The site on this DUF218 domain-containing protein from the Parcubacteria group poses a problem of mixed chemistry. Aromatic and aliphatic side chains lie among arginines, lysines and asparagines, so a binder has to cover greasy surface without stranding the polar groups beside it. All structures and outcomes here are computed rather than measured, and each change in binding reflects how a predictive model rates that variant's interface.

Target sequence: MKATTGVGIVAFAFGAPETILPNQRIARIAAKKARELNCRVYTQLDIRVEEGIPMEYTEEEPGNPPSTLRIARGAVQWAKRHRLTKLWVVAAKPHLWRAVRDVERAGREVGAQIEIRACKEIEQYPGDSWFCPDSVQDRVRSRGEWNKRENILKFMPFFVYKRLAG

The starting design, a 69-residue helical minibinder: MDEEEYEDYEAVARAIGEEYGLTAEEVLAVRRRALRRIAAMSVDELRDYVLGGELVEELREEKRRRALQ

Modelled complex:
Amino acid sequence: MKATTGVGIVAFAFGAPETILPNQRIARIAAKKARELNCRVYTQLDIRVEEGIPMEYTEEEPGNPPSTLRIARGAVQWAKRHRLTKLWVVAAKPHLWRAVRDVERAGREVGAQIEIRACKEIEQYPGDSWFCPDSVQDRVRSRGEWNKRENILKFMPFFVYKRLAG
Amino acid sequence: MDEEEYEDYEAVARAIGEEYGLTAEEVLAVRRRALRRIAAMSVDELRDYVLGGELVEELREEKRRRALQ
């Protein structure tokens, strides 16, 4: 178990339930990356990674997923428990920048020395292909709905954002 | 990291400007005013301001002011 013991994967859902195309796509990319790196995955209940991949799930109530920042904080604590020094972030393209930022900032909050990388396999899909009209979460059904909130969240400096998301 | 986050604000300001009919400079002016108000807000006030629509109204009002010139 060489370099892979220091690596983990954090996957973020994009809508609900786990069966919608974006969540299936995220699960498949995370599983493939985990097999390639022989490593663990931390994720949400709406991401179902099968076939013997070591998994841990964020604390959440079904139907009430946590915020991106709360997932990121959980991922950092998980990484510390497993002595991970590098995390690959898997998230839908429209969400990826903020997911990576939140994991990086969660690491800083606790003084963790963890390298954060975006999983590049996400880029094989066009950004508009991540929106799913069948999601039970309305904001991920279209780019227009997503952008209304996402641009405002990106607009705020992090010290403001964490008061909203924390 | 902070430098990269700073540059991202300009790109985000352009995206917001396209949505609200403002230049990036006008959007950043709204942001600066918003941040001064935010410094004095409670968490509940902040949530109402950012997520309850008042910040969006400030962007719309800036567009109306510009249209009157």

Each trial is made on the incumbent, the best design so far, and compared with it. Mutations are always in the binder.

Trial 1 combines p.Ile38Phe in helix 2 with p.Leu55Arg in helix 4, replacing residues that rest against the target's Val160 and Ile152, respectively. Predicted binding is greatly reduced. The variant has no reliable placement, so its contacts cannot be read. A charge beside Ile152 or an oversized ring at position 38 could be responsible.

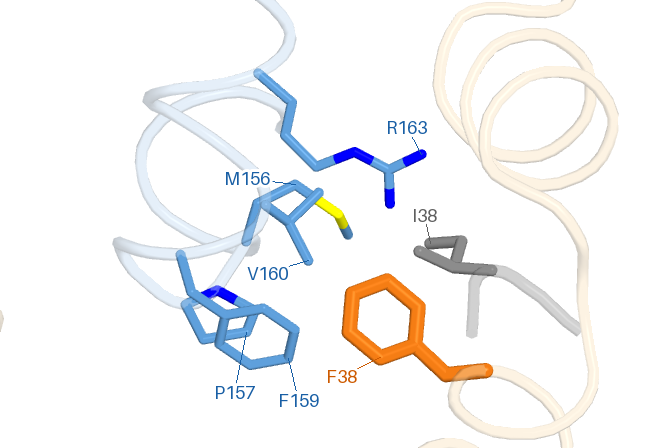
The p.Ile38Phe site near target Pro157, Val160 and Arg163, with the designs superposed, the old side chain gray, the new one orange and target residues blue. Here and below, any dashes link polar atoms that lie close in one sampled model; the text follows the consensus of the predictions, so the two can differ.

Trial 2 makes p.Arg31Ala and p.Leu35Pro, both in helix 2. Arg31 lies against target Phe155 and hydrogen-bonds to its backbone, while Leu35 touches target Pro157. The calculation strongly disfavors the pair. No dependable pose emerges. Alanine cannot supply the side-chain hydrogen bond, and proline may disrupt the helix.

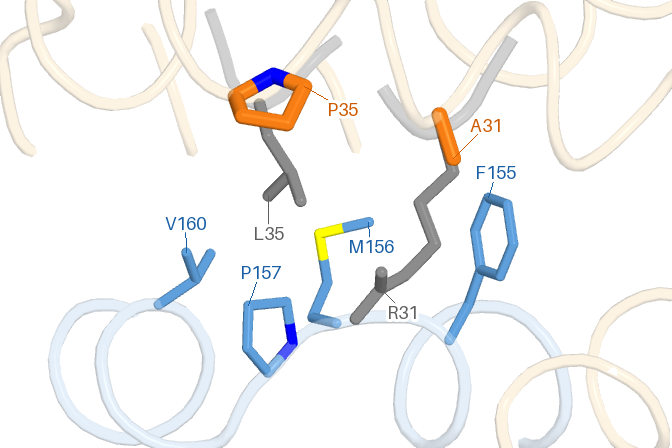
The p.Arg31Ala and p.Leu35Pro sites, superposed on the incumbent, near target Phe155 and Pro157.

In trial 3, p.Ile16Val shortens a helix 1 residue that contacts target Asn151 and Phe155, and p.Arg47Asp reverses a helix 3 charge that grazes target Leu164. Predicted binding is reduced. The docking is uncertain, and thinner coverage of Phe155 is only one possible cause.

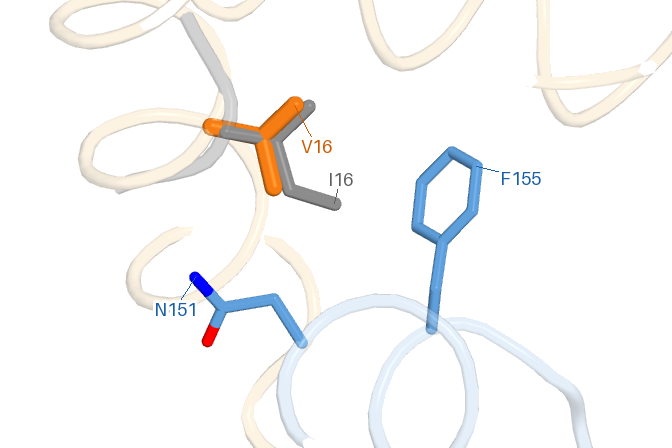
The p.Ile16Val site beside target Asn151 and Phe155, with the designs superposed.

Trial 4 introduces p.Val27Trp and p.Leu35Trp in helix 2, where the old residues meet target Phe155 and Pro157, respectively. This variant is heavily disfavored by the calculation. It finds no convincing pose, perhaps because the bulky indoles crowd spaces fitted to smaller side chains.

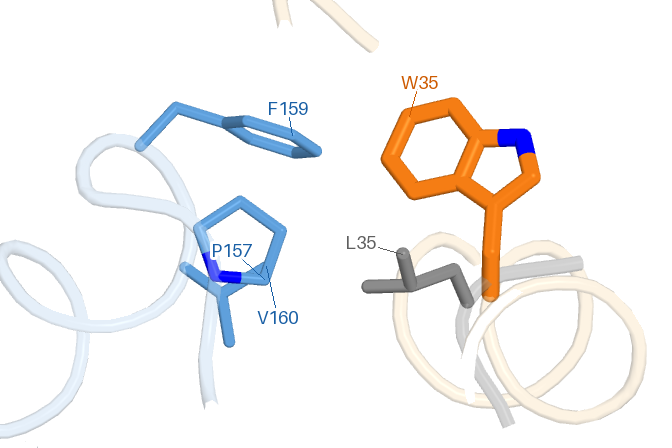
The p.Leu35Trp site with target Pro157, Phe159 and Val160.

Trial 5 pairs p.Leu51Asp with p.Leu55Phe. Leu51, in helix 3, only brushes target Arg149, and Leu55 contacts target Ile152. Predicted binding is greatly improved, and this design becomes the incumbent. Asp51 forms a salt bridge with Arg149, and Phe55 spans target Asn151, Ile152 and Phe155. In helix 1, binder Ala13 now meets Phe155, while Glu19 and Tyr20 hydrogen-bond to target Asn147 and Asn151, respectively. Binder Ile38 and Leu46 leave target Val160, and Leu46 also leaves Arg163. Charge pairing and broader nonpolar coverage may both contribute.

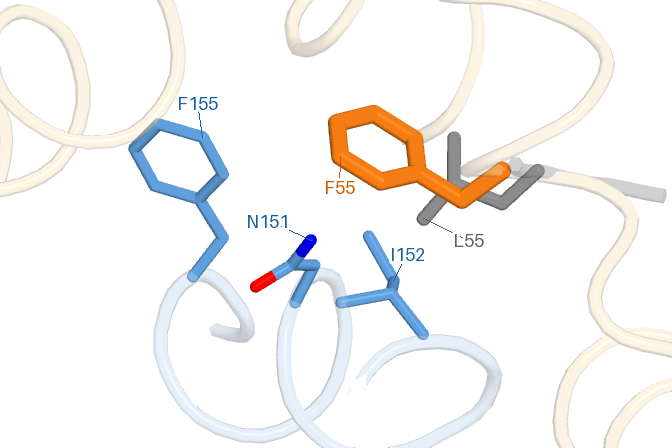
The p.Leu55Phe site among target Asn151, Ile152 and Phe155, with the designs superposed.

Trial 6 tests p.Asp8Asn, at a helix 1 residue touching target Trp97, and p.Phe55Trp, at the ring spanning target Asn151, Ile152 and Phe155. The result is a large reduction in predicted binding. Asn8 has no lasting contact. Trp55 keeps Ile152 and Phe155 but loses Asn151, as does binder Tyr20, and binder Ile38 loses a contact with Ile152. The larger ring may unsettle its neighbors, although the change at position 8 could also matter.

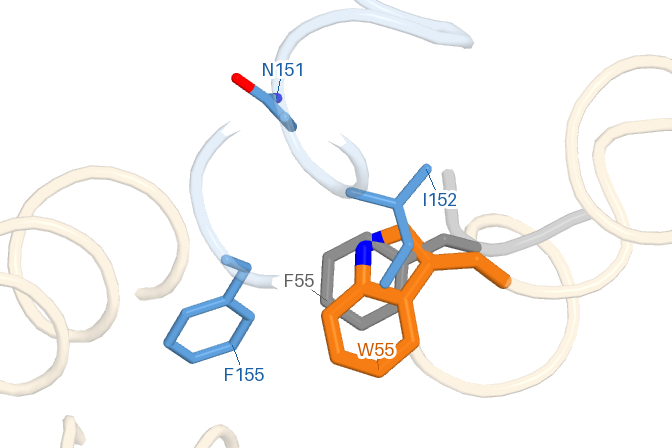
The p.Phe55Trp site with target Asn151, Ile152 and Phe155.

Trial 7 makes p.Val12Thr, in helix 1 against target Lys154 and Phe155, and p.Arg37Lys, in helix 2 with no persistent target contact. Predicted binding is essentially unchanged, so the incumbent stays. Thr12 keeps the same partners, probably because it has valine's shape, and Lys37 remains off the interface. Losses elsewhere, including the hydrogen bond from binder Tyr9 to the target's Met156 backbone, carry no evident cost.

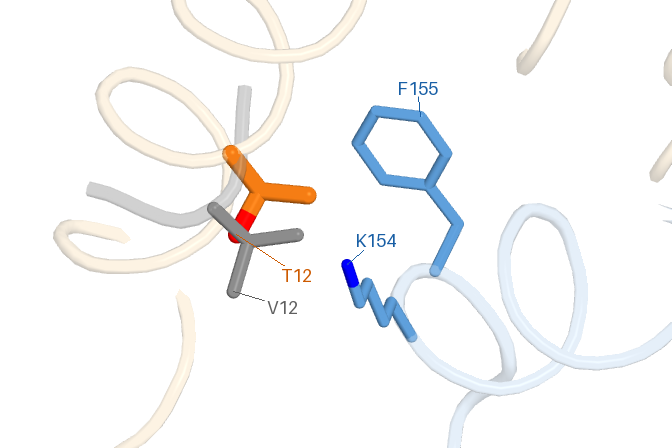
The p.Val12Thr site beside target Lys154 and Phe155.

Trial 8 brings in p.Val43Asp and p.Val56Asp. Val43, in helix 3, lightly touches target Arg163, and Val56, in helix 4, skims target Asn147, Lys148 and Asn151. The calculation favors this variant, which takes over as incumbent. Asp43 forms a salt bridge with Arg163, which also gains a hydrogen bond from the backbone of binder Ser42 and regains contact with Leu46. Asp56 lies against Lys148 without a salt bridge, and binder Val50 leaves target Leu164. Acids plausibly suit this basic rim better than marginal valines, though neither is tested alone.

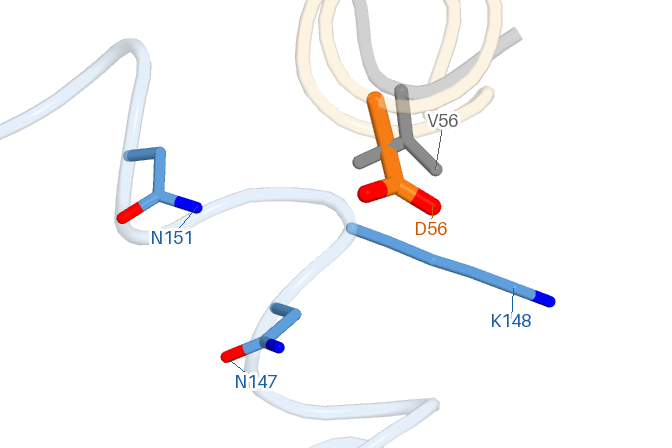
The p.Val56Asp site near target Asn147, Lys148 and Asn151.

In trial 9, p.Glu4Leu alters an N-terminal loop residue with no regular target contact, and p.Arg31Tyr replaces the arginine that holds the ring and backbone of target Phe155. The calculation has no real preference, and the incumbent remains. Leu4 stays clear of the target. Tyr31 preserves both interactions and adds target Ile152, suggesting that tyrosine can do arginine's job. Binder Glu19 replaces Tyr20 in hydrogen bonding to target Asn151, and binder Leu35 leaves Pro157.

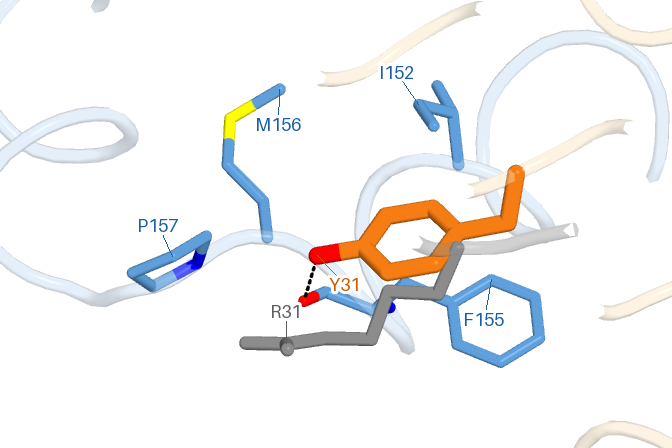
The p.Arg31Tyr site with target Ile152, Phe155, Met156 and Pro157.

Trial 10 couples p.Arg31Tyr, again at the Phe155 contact, with p.Glu5Asp, at another loop residue lacking a stable partner. Predicted binding holds about level, and neither mutation is kept. Asp5 just reaches target Arg105, and Tyr31 makes the same contacts as before, supporting the idea of an even exchange.

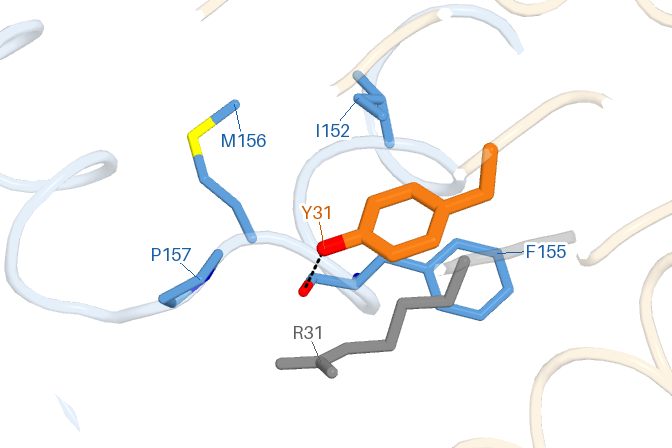
The p.Arg31Tyr site in this variant, near target Ile152 and Phe155.

Trial 11 applies p.Ala13Ile, beside target Phe155, and p.Asp51Tyr, at the salt bridge to target Arg149. The pair is disfavored by the calculation. Ile13 still meets Phe155, but binder Leu28 no longer does, and Tyr51 leans on Arg149 without pairing with its charge. Either the missing bridge or crowding around Phe155 could explain the result.

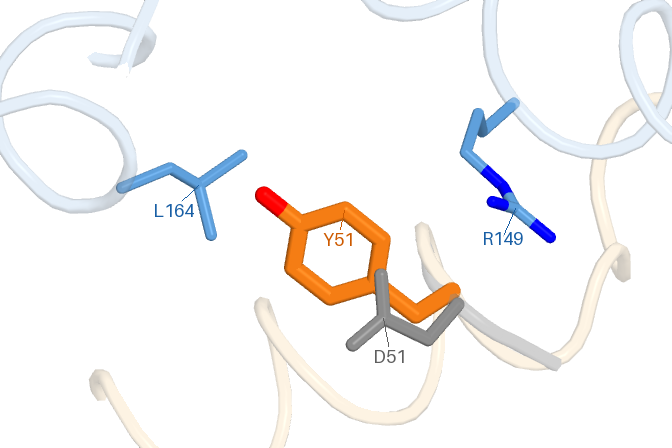
The p.Asp51Tyr site with target Arg149 and Leu164.

Trial 12 joins p.Glu5Asp to p.Ala39Leu in helix 2, where neither original residue consistently touches the target. Predicted binding is about the same, leaving the incumbent in place. Asp5 forms a salt bridge with target Arg105 and Leu39 reaches target Phe159. These additions may be too peripheral to matter.

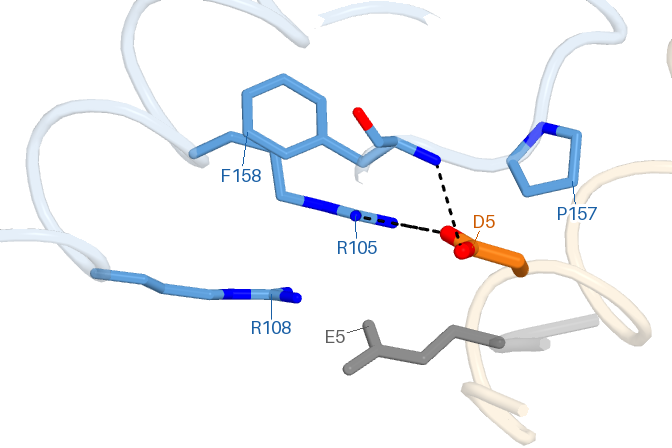
The p.Glu5Asp site near target Arg105, Arg108 and Phe158.

Trial 13 lengthens the acid paired with target Arg149 through p.Asp51Glu, and removes the ring over target Asn151, Ile152 and Phe155 through p.Phe55Val. A reduction in predicted binding follows. Glu51 retains the salt bridge. Val55 keeps Ile152 and Phe155 but gives up Asn151, which binder Leu59 now touches, while binder Ala13 and Leu28 both lose Phe155. With the bridge intact, underfilling at position 55 seems the likelier cause.

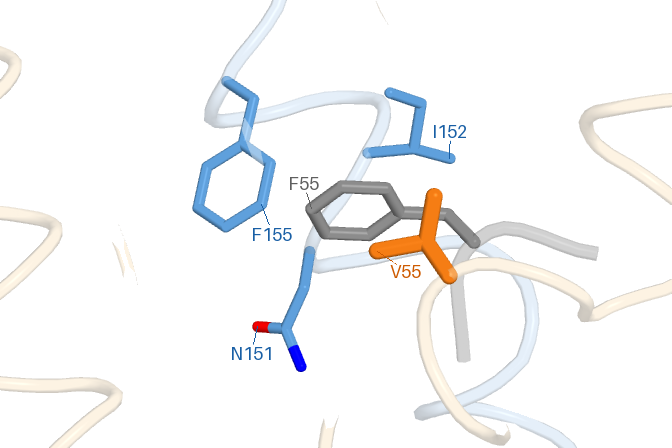
The p.Phe55Val site with target Asn151, Ile152 and Phe155.

Trial 14 combines p.Val50Gln with p.Asp51Glu. Val50, in helix 3, nestles against target Arg149, Ile152 and Leu153, and Asp51 pairs with Arg149. The calculation disfavors the variant by a wide margin. No trustworthy pose results. Since Glu51 can maintain the bridge, suspicion falls on the longer, polar glutamine in a largely greasy spot.

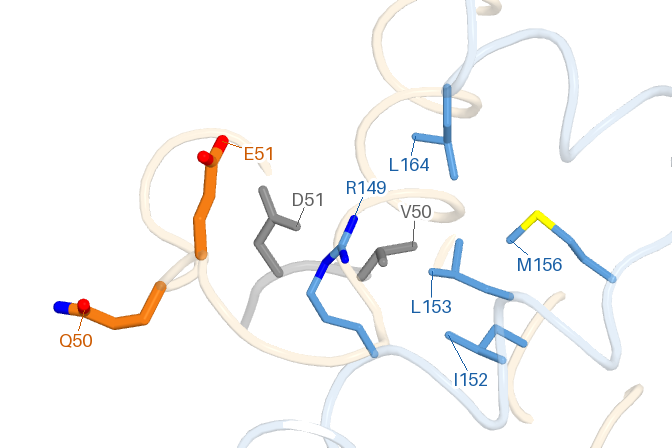
The p.Val50Gln and p.Asp51Glu sites, superposed on the incumbent, near target Arg149, Ile152 and Leu153.

In trial 15, p.Val50Gln replaces the same valine against Arg149, Ile152 and Leu153, now with p.Glu5Gln at the unengaged loop position. Predicted binding is sharply reduced. Placement is again unreliable. Two large losses sharing Gln50 suggest that this spot accommodates its amide poorly.

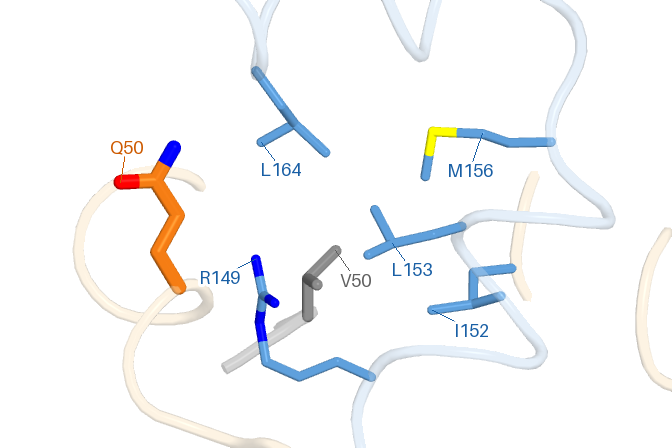
The p.Val50Gln site, superposed on the incumbent, with target Ile152, Leu153 and Met156.

Trial 16 makes p.Arg31Phe and p.Asp51Ala, replacing the hydrogen-bond donor to the target's Phe155 backbone and the acid paired with Arg149. This combination is disfavored by the calculation. Phe31 contacts Ile152 and Phe155 as tyrosine does, but lacks the hydrogen bond. Ala51 reaches Arg149 only through a backbone hydrogen bond, and binder Tyr20 loses Asn151. The missing side-chain polar interactions probably matter, though their shares cannot be separated.

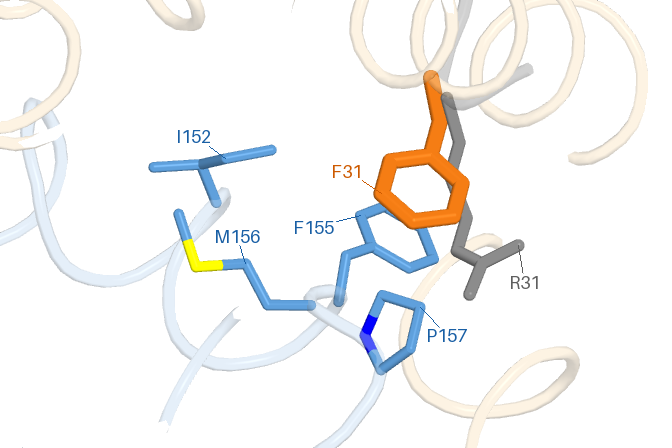
The p.Arg31Phe site with target Ile152, Phe155 and Met156.

Trial 17 enlarges residues against target Phe155 and Pro157 with p.Ala13Phe and p.Leu35Trp, respectively. Predicted binding is reduced. Phe13 still touches Phe155, and Trp35 spreads over target Pro157, Phe159 and Val160, but binder Leu28 loses Phe155 and Leu46 loses Arg163. The added bulk may displace existing packing, consistent with the earlier enlargements at both positions.

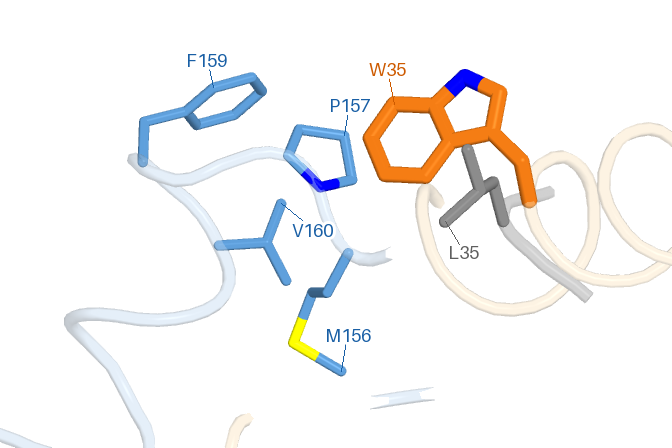
The p.Leu35Trp site near target Pro157, Phe159 and Val160.

Trial 18 tests p.Glu4Tyr, away from any sustained contact, with p.Arg47Ser, at a residue lying against target Leu164. The calculation rates it about equal to the incumbent, which stays. Tyr4 finds no partner and Ser47 only grazes Leu164. Binder Val50 regains Leu164, perhaps compensating.

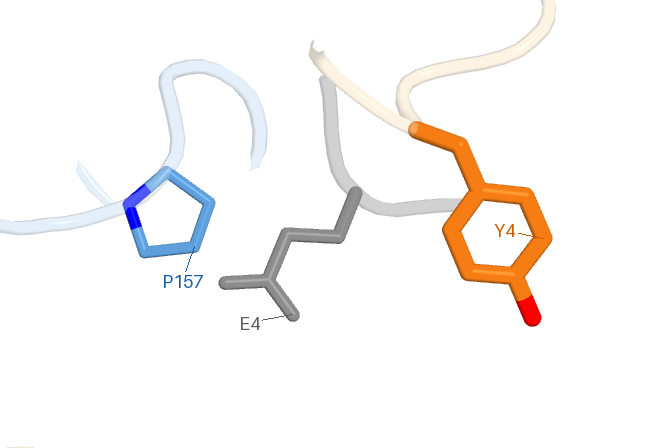
The p.Glu4Tyr site with target Pro157.

The best design overall is that of trial 8, carrying p.Val43Asp, p.Leu51Asp, p.Leu55Phe and p.Val56Asp. Its predicted binding is greatly improved over the start, and its interface is modelled with confidence.

Final sequence: MDEEEYEDYEAVARAIGEEYGLTAEEVLAVRRRALRRIAAMSDDELRDYVDGGEFDEELREEKRRRALQ

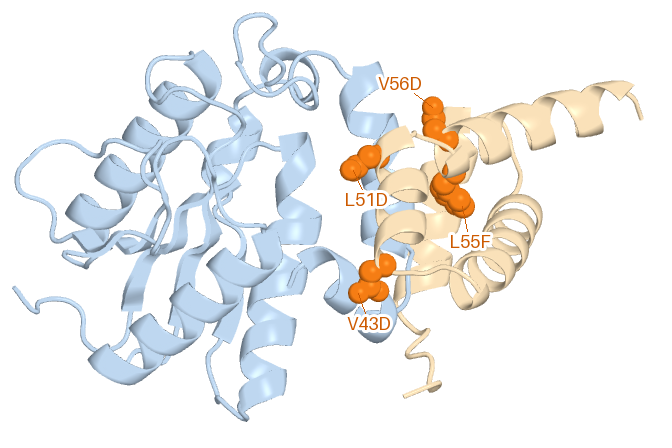
The final complex, with the target pale blue, the binder pale orange and side chains that differ from the start as orange spheres.

The predictions favor a closely fitted nonpolar center with acids at its rim, although the paired mutations make each position's role an inference. The target's Phe155 is the hub, surrounded by binder Tyr9, Val12, Ala13, Ile16, Val27, Leu28, Arg31 and Phe55. Position 55 fares best with phenylalanine, and position 50 with compact, nonpolar valine against target Ile152 and Leu153. Position 31 appears to need both packing and a hydrogen-bond donor, which arginine or tyrosine supplies. At the rim, the calculation favors aspartates at 51 and 43 opposite target Arg149 and Arg163, with another at 56 beside Lys148. The changes to avoid, as judged by the predictions, are glutamine at 50, loss of the acid at 51, arginine, valine or tryptophan at 55, proline at 35, and extra bulk at 13, 27 or 35. New peripheral contacts with target Arg105 and Phe159 bring no predicted gain.